# Side-chain swaps in a minibinder for carbonic anhydrase

The target is a carbonic anhydrase from an unclassified Candidatus Hydrogenedentes.

Target sequence: MPTSTFACMINCMDGRVQEAVIRHLKARLGVDFVDAVTEPGPIAHLSKGASVWVDNIKACTDVSVEKHNAKALAIVGHFDCAGNPVSKEEQVKQLHQSVQVLKEWYPHLPIYALWVNEQLEVEEIVS

Starting binder sequence: GGSASSEAMAEALEAVFDKADELEAAFKSGADPEEKAKEYVKTIRRQAREYYDEGLFNDYQLSFAYAMAERAVRLIARKYGIKDWRKFLN

In silico complex, binder last:
Amino acid sequence: MPTSTFACMINCMDGRVQEAVIRHLKARLGVDFVDAVTEPGPIAHLSKGASVWVDNIKACTDVSVEKHNAKALAIVGHFDCAGNPVSKEEQVKQLHQSVQVLKEWYPHLPIYALWVNEQLEVEEIVS
Amino acid sequence: GGSASSEAMAEALEAVFDKADELEAAFKSGADPEEKAKEYVKTIRRQAREYYDEGLFNDYQLSFAYAMAERAVRLIARKYGIKDWRKFLN
């Protein structure tokens, strides 16, 4: 049987932004599946430094990378985030900071910074 | 509420995060972690309830703040091997 391919998204738990990100990653990367690591406002946690939330995100992401050989990671911010009630401009800064943390953890993986807008369209943030 | 409501939520979340660091330090050192967890939950819930009573939080924001405090306790307790962490929520 052919080996399935995975990407991993580190996304908000907000149900509004799950499908758009999964579709984007499947189209962008040609993967069969997308593992979902969720936390309310994960970029706020990753950008702030060490914490139990960051520990949990890493533990879950490690499973995707180690067991599913995830080809790439995505880190996601979005409009109207209850767990991270800051402007888009601030979320973009948090995304850049989160990418640096993920590069430290997984220096050999491509990392995509994504922002989901009010129309549920995915914007790739250049990093 | 408008910008005042957003500011109140940001303050409540900052308290959840900052006080959780103090709570984790108590679990790491063994310095009365059960009592510190109960105090943590009580403090966050009281602040969220005050914002709710003032009209700065709607029902969702109140419930979300409560859930975030509970999640912090659960994650910290799990990290330090404490299985019956729900007792800290009452």
């Amino acid at each position: 049987m052919p080996t399935s391919t995975f990407a991993c998204m580190i996304n908000c738990m907000d149900g509004r932004v799950q499908e758009a990100v999964i579709r984007h990653l499947k189209a962008r990367l040609g993967v069969d599946f997308v593992d979902a690591v969720t936390e309310p406002g994960p970029i706020a946690h990753l950008s702030k430094g060490a914490s139990v939330w960051v520990d949990n995100i890493k533990a879950c992401t490690d499973v995707s990378v180690e067991k599913h050989n995830a080809k790439a990671l995505a880190i996601v911010g979005h409009f109207d985030c209850a767990g991270n009630p800051v402007s888009k401009e601030e979320q973009v800064k948090q995304l850049h900071q989160s990418v640096q943390v993920l590069k430290e953890w997984y220096p050999h993986l491509p990392i995509y910074a994504l922002w989901v807008n009010e129309q549920l369209e995915v914007e790739e943030i250049v990093s | 509420g408008g910008s005042a409501s957003s500011e109140a939520m940001a303050e409540a979340l900052e308290a959840v995060f900052d006080k959780a660091d103090e709570l984790e330090a108590a679990f790491k050192s063994g310095a009365d972690p059960e009592e510190k967890a109960k105090e943590y939950v009580k403090t966050i819930r009281r602040q969220a309830r005050e914002y709710y009573d003032e009209g700065l939080f709607n029902d969702y924001q109140l419930s979300f703040a409560y859930a975030m405090a509970e999640r912090a306790v659960r994650l910290i307790a799990r990290k330090y091997g404490i299985k019956d962490w729900r007792k800290f929520l009452n």

All structures and binding outcomes here are computer predictions, not measurements.

## Ala20Pro and Tyr60His

With these two binder swaps, the modeled complex is destabilized. Ala20 in helix 1 originally rests against target Trp53, and Tyr60 in helix 3 against target Ala82. The variant has no reliable placement, possibly because proline disrupts the helix. The starting design remains the running best.

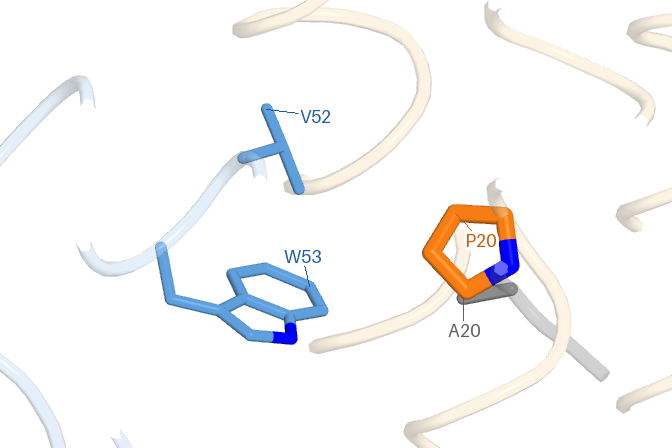
Ala20Pro beside target Val52 and Trp53, with the old side chain gray, the new one orange and target residues blue. The close-ups each come from a single predicted structure, whose polar contacts are dashed; the discussion ignores those that don't recur across predictions.

## Phe17Leu and Ala72Tyr

Predicted binding worsens sharply, and both swaps are dropped. Phe17 in helix 1 lies against target His45 and Trp53, while Ala72 in helix 3 meets the same tryptophan. The variant cannot be positioned with confidence. Leucine may cover too little of this aromatic patch, or tyrosine may crowd it.

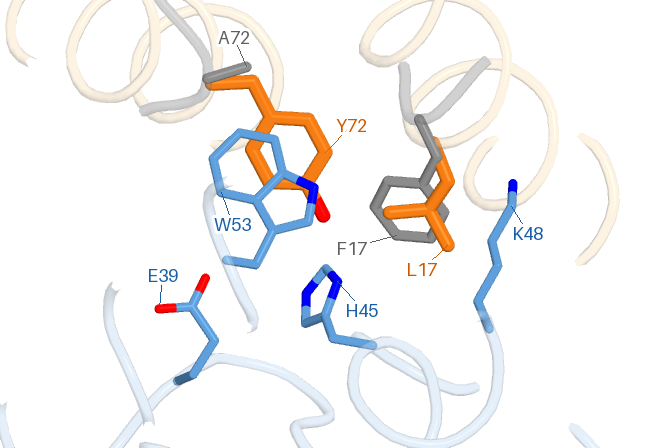
Phe17Leu and Ala72Tyr with target Glu39, His45, Lys48 and Trp53.

## Tyr60Leu and Leu75Met

Predicted binding stays about level, so neither swap is kept. Leu60 loses the tyrosine's contact with target Ala82. In helix 3, Met75 meets target Val52, Trp53 and Asn56 as leucine does, suggesting that a flexible hydrophobic chain fits here. Elsewhere, binder Phe64 leaves target Ala82 and Gly83 while helix 1 gains some contacts and loses another.

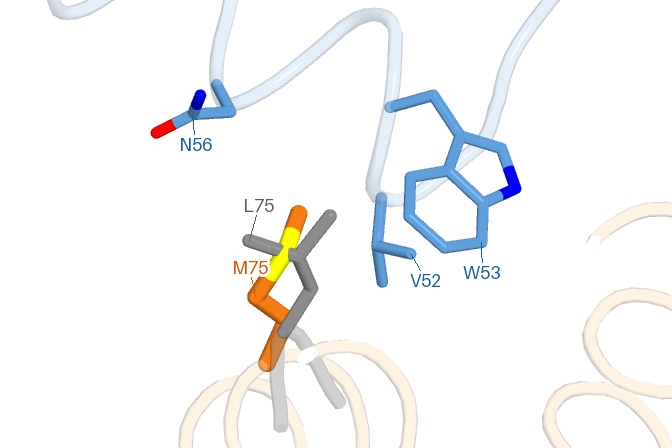
Leu75Met with target Val52, Trp53 and Asn56.

## Ser6Asn and Ala10Ser

Predicted affinity improves, and the pair enters the running best. Both positions lie early in helix 1. Asn6 grazes target Pro85, which the shorter serine does not reliably reach, and Ser10 brushes it just as alanine does. The extra reach may help, but so small a change explains little.

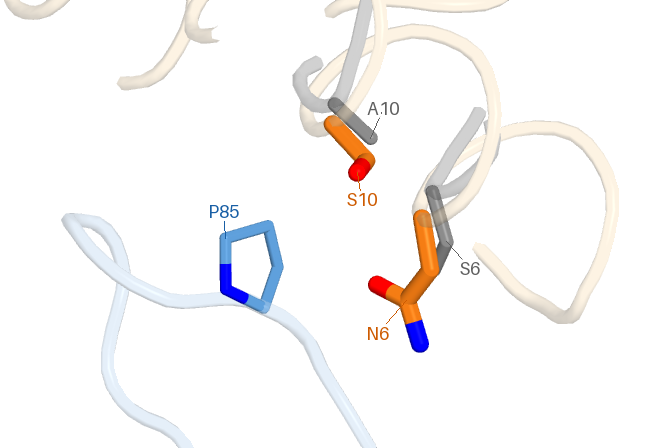
Ala10Ser and Ser6Asn near target Pro85.

## Ala12Phe and Ala15Glu

The modeled complex is stabilized, and both swaps are carried forward. Neither of these helix 1 positions holds a consistent contact with the target, before or after. Any benefit is presumably indirect, perhaps through the binder's own fold.

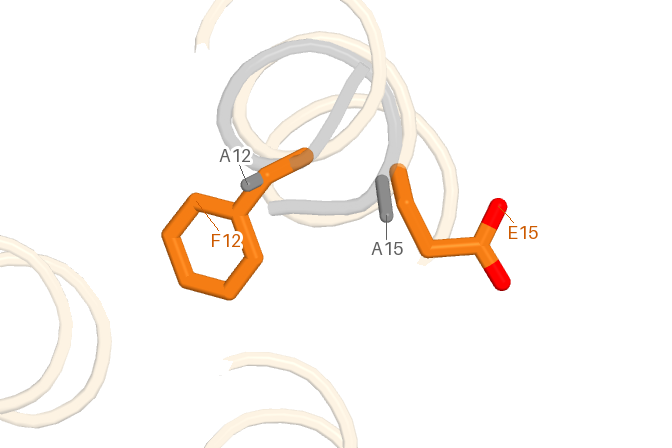
Ala12Phe and Ala15Glu, with no target residue close enough to draw.

## Asp18Tyr and Ile76His

Computed binding worsens, leaving the running best unchanged. In helix 1, Tyr18 gives up the aspartate's salt bridge to target Lys48. In helix 3, His76 keeps the isoleucine's contact with target Val52 and adds Trp53, while binder Glu24 moves away from target Val52 and Asp55. A polar ring may suit this hydrophobic spot poorly, though either swap could be responsible.

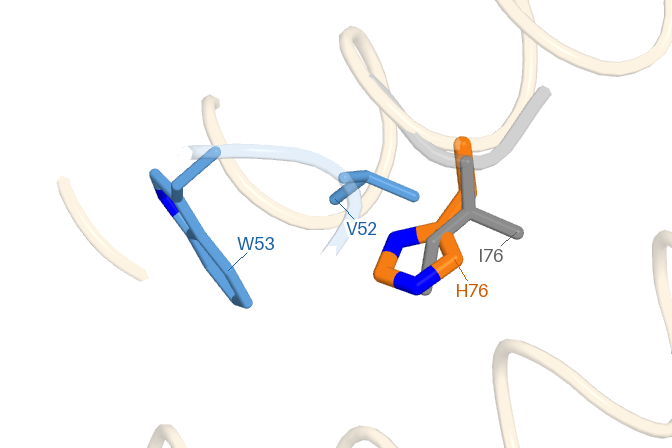
Ile76His with target Val52 and Trp53.

## Asp18Gln and Asp21Glu

Predicted binding stays put, and the pair is not adopted. Neutral Gln18 loses the salt bridge to target Lys48, and Glu21, further along helix 1, loses the aspartate's faint contact with target Ala50 and Ser51. The Asp18 bridge thus seems dispensable here, which weakens it as an explanation for the previous trial.

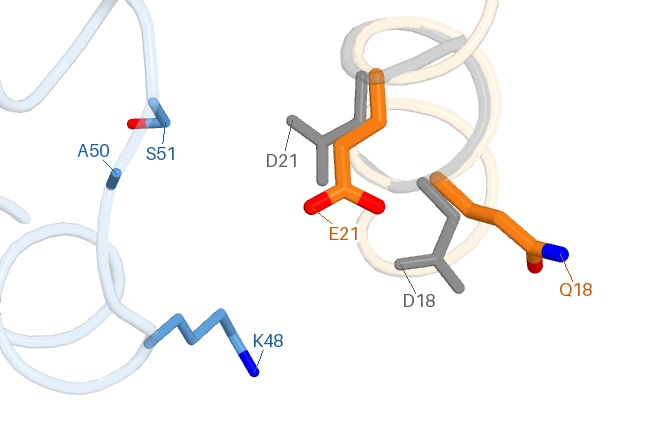
Asp18Gln and Asp21Glu with target Lys48, Ala50 and Ser51.

## Asn6Trp and Val16Tyr

Predicted affinity is reduced, and both swaps are discarded. Asn6 by now rests against target Pro85. The much larger Trp6 spreads over target Asp80, Cys81, Ala82 and Pro85, hydrogen bonding to Asp80 and its backbone. In helix 1, Tyr16 presses against target Trp53, which valine only skims.

The binder shifts, however. Its Met9 and Ser10 gain contact with target Ala82, but its Met9 and Leu13 leave target Pro85, and its Phe17 leaves target Lys48. The added bulk seems to cost more in fit than the new contacts return.

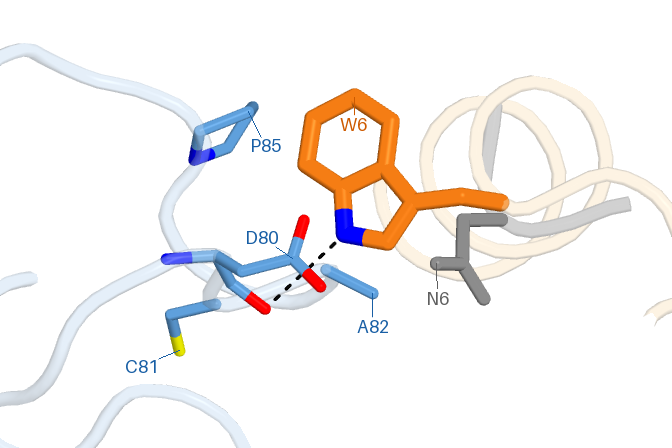
Asn6Trp with target Asp80, Cys81, Ala82 and Pro85, the old binder laid onto the new pose.

## Met9Ser and Arg71Leu

The modeled complex is strongly destabilized, so the running best stands. Met9 in helix 1 covers target Pro85, and Arg71 in helix 3 forms a salt bridge with target Glu39. No dependable arrangement emerges for the variant. Serine offers little hydrophobic surface and leucine cannot pair with an acid, so either loss could matter.

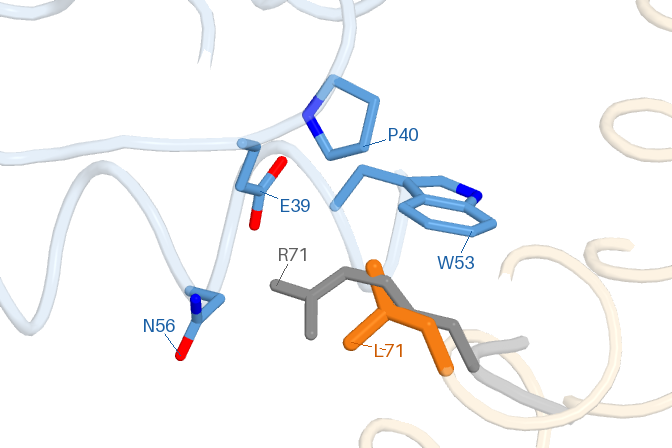
Arg71Leu with target Glu39, Pro40, Trp53 and Asn56.

## Asp18Glu and Leu75Asn

Predicted binding worsens, and neither swap is retained. Glu18 keeps the negative charge but not the bridge to target Lys48. Asn75 hydrogen bonds to target Glu39 and still meets Val52 and Asn56, but loses Trp53. Binder Asn6 also leaves target Pro85, though new contacts form elsewhere. Since glutamine at position 18 appears tolerated, lost hydrophobic cover of target Trp53 is the likelier cause.

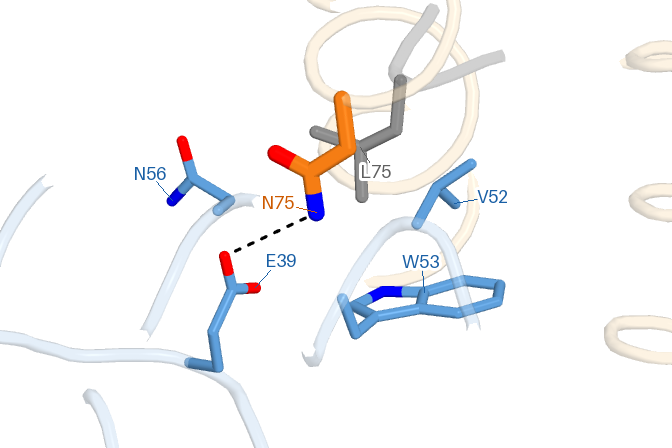
Leu75Asn with target Glu39, Val52, Trp53 and Asn56.

## Phe17His and Leu75Tyr

Predicted binding goes down steeply, and the pair is dropped. His17 retains the phenylalanine's contacts with target His45, Lys48 and Trp53 and adds a hydrogen bond to His45. Tyr75 keeps the leucine's partners and hydrogen bonds to target Glu39 and Asn56.

Despite other gains, binder Leu13, Asp18 and Glu24 lose target Pro85, Lys48 and Val52, respectively. The new hydrogen bonds may not repay the cost of burying polar groups and unsettling helix 1.

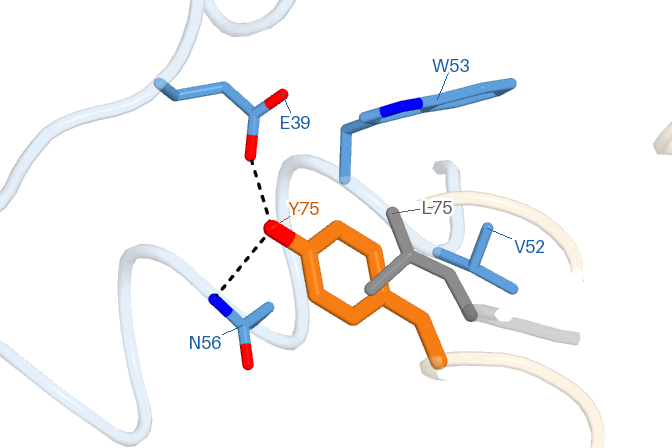
Leu75Tyr with target Glu39, Val52, Trp53 and Asn56.

## Ser5Asn and Val16Ala

Predicted affinity improves, and both swaps join the running best. Position 5, in the loop before helix 1, has no lasting target contact with either side chain. Ala16 gives up the valine's glancing contact with target Trp53. The contacts do not explain the gain, although alanine generally favors a helix more than valine does.

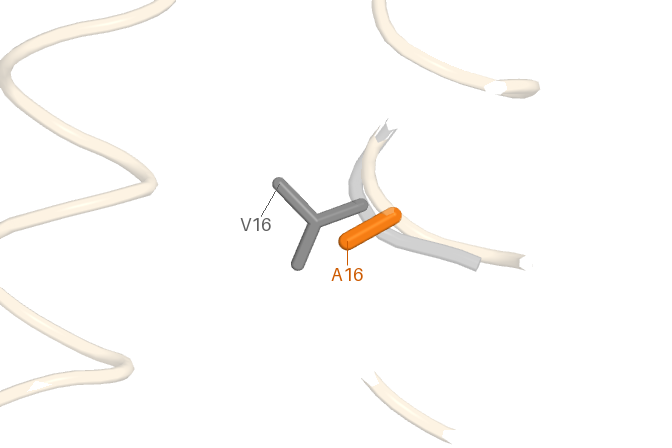
Val16Ala, with no target residue close enough to draw.

## Leu13Ala and Arg71Leu

The modeled complex is severely destabilized, and neither swap is kept. Leu13 in helix 1 lies across target Gly83 and Pro85, a span that alanine is probably too short to cover. Leu71 again removes the charge facing target Glu39, and the binder's position again becomes uncertain. The repeat points toward Arg71, but neither trial isolates it.

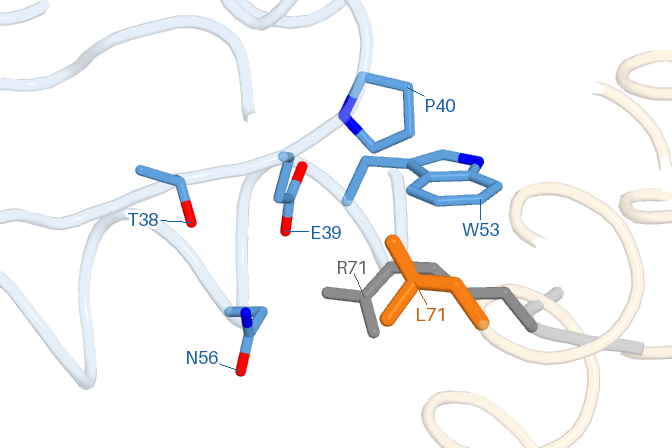
Arg71Leu with target Thr38, Glu39, Pro40, Trp53 and Asn56.

## Phe64Tyr and Ile76Val

Computed binding holds, and the running best is unchanged. In helix 3, Tyr64 meets target Pro40, Ala82 and Gly83 just as phenylalanine does, and Val76 preserves the contact with target Val52. Retaining an aromatic ring and a branched hydrophobic chain appears sufficient at these sites.

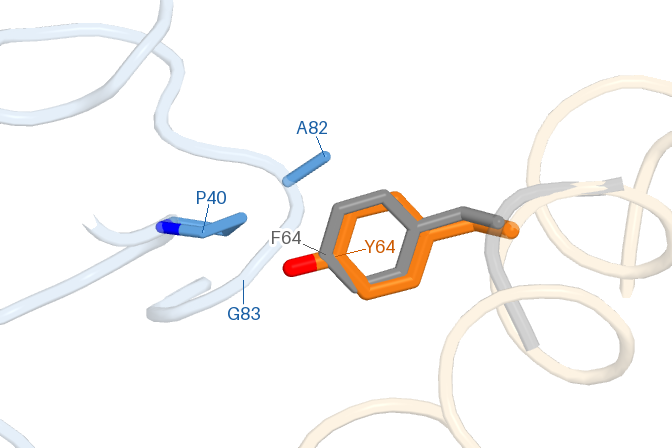
Phe64Tyr with target Pro40, Ala82 and Gly83.

## Leu13Glu and Phe17Tyr

Predicted binding falls sharply, so both swaps are discarded. Leu13 covers target Gly83 and Pro85, and Phe17 covers target His45 and Trp53, whereas the variant has no trustworthy placement. A charge against the nonpolar loop is plausibly costly, as is burying a hydroxyl at position 17.

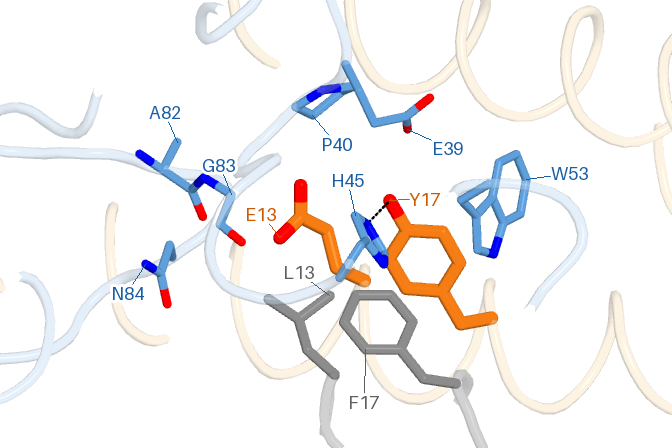
Phe17Tyr and Leu13Glu with target Glu39, Pro40, His45, Trp53, Ala82, Gly83 and Asn84.

## Phe64Ile and Met68Arg

Predicted affinity is greatly reduced, and the pair is not adopted. Ile64 only brushes target Ala82, where phenylalanine spans Pro40, Ala82 and Gly83. One turn along helix 3, Met68 lightly contacts target Trp53, whereas Arg68 hydrogen bonds to target His45 and the Pro40 backbone. Those bonds seem unable to offset the lost ring, the introduced charge, or both.

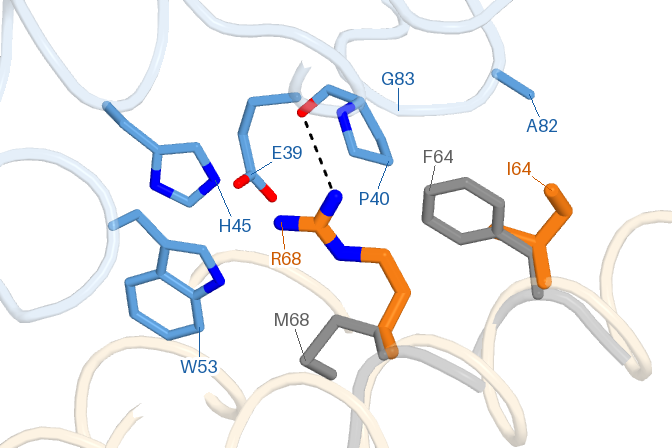
Phe64Ile and Met68Arg with target Glu39, Pro40, His45, Trp53, Ala82 and Gly83.

## Ser10Trp and Leu75Phe

The modeled complex is strongly destabilized, and both swaps are dropped. Ser10 skims target Pro85 and Val86, while Leu75 nestles against target Val52, Trp53 and Asn56. The variant cannot be placed reliably. Either large ring may overfill its site, consistent with the earlier result for Tyr75.

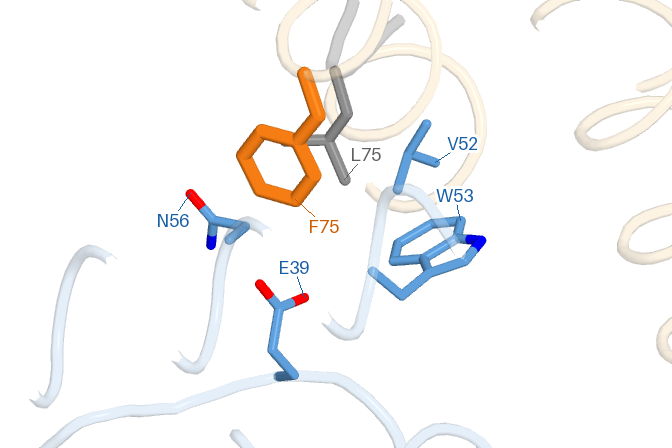
Leu75Phe with target Glu39, Val52, Trp53 and Asn56.

## The final design

The best design overall carries Ser5Asn, Ser6Asn, Ala10Ser, Ala12Phe, Ala15Glu and Val16Ala. It is predicted to bind far better than the starting design, with a confidently modeled interface.

Final binder sequence: GGSANNEAMSEFLEEAFDKADELEAAFKSGADPEEKAKEYVKTIRRQAREYYDEGLFNDYQLSFAYAMAERAVRLIARKYGIKDWRKFLN

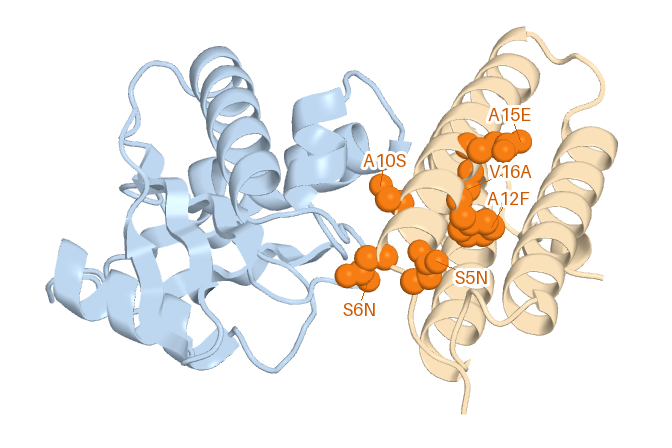
The whole final complex, with the target pale blue, the binder pale orange and side chains that differ from the start as orange spheres.

## What the predictions favor for this target

The predictions favor a largely hydrophobic face on helices 1 and 3, although paired swaps leave individual contributions uncertain. Around target His45, Val52 and Trp53, they favor binder Phe17, alanines at 20 and 72, leucine or methionine at 75, and isoleucine or valine at 76. Against target Pro40 and the Ala82 to Pro85 loop, they favor binder Met9, Leu13 and an aromatic ring at 64, with modest polar side chains at 6 and 10.

Among charged contacts, binder Arg71 opposite target Glu39 appears worth keeping, while the bridge from binder Asp18 to target Lys48 seems optional. The final model also pairs binder Asp21 with target Lys48, and binder Lys79 with target Asp55, the latter untested.

The predictions disfavor proline within helix 1, large rings at binder positions 6, 10, 72 and 75, and polar replacements in the hydrophobic face, even when these add hydrogen bonds. The modeled gains come from leaving that face intact and adjusting the edge and noncontacting positions in and just before helix 1.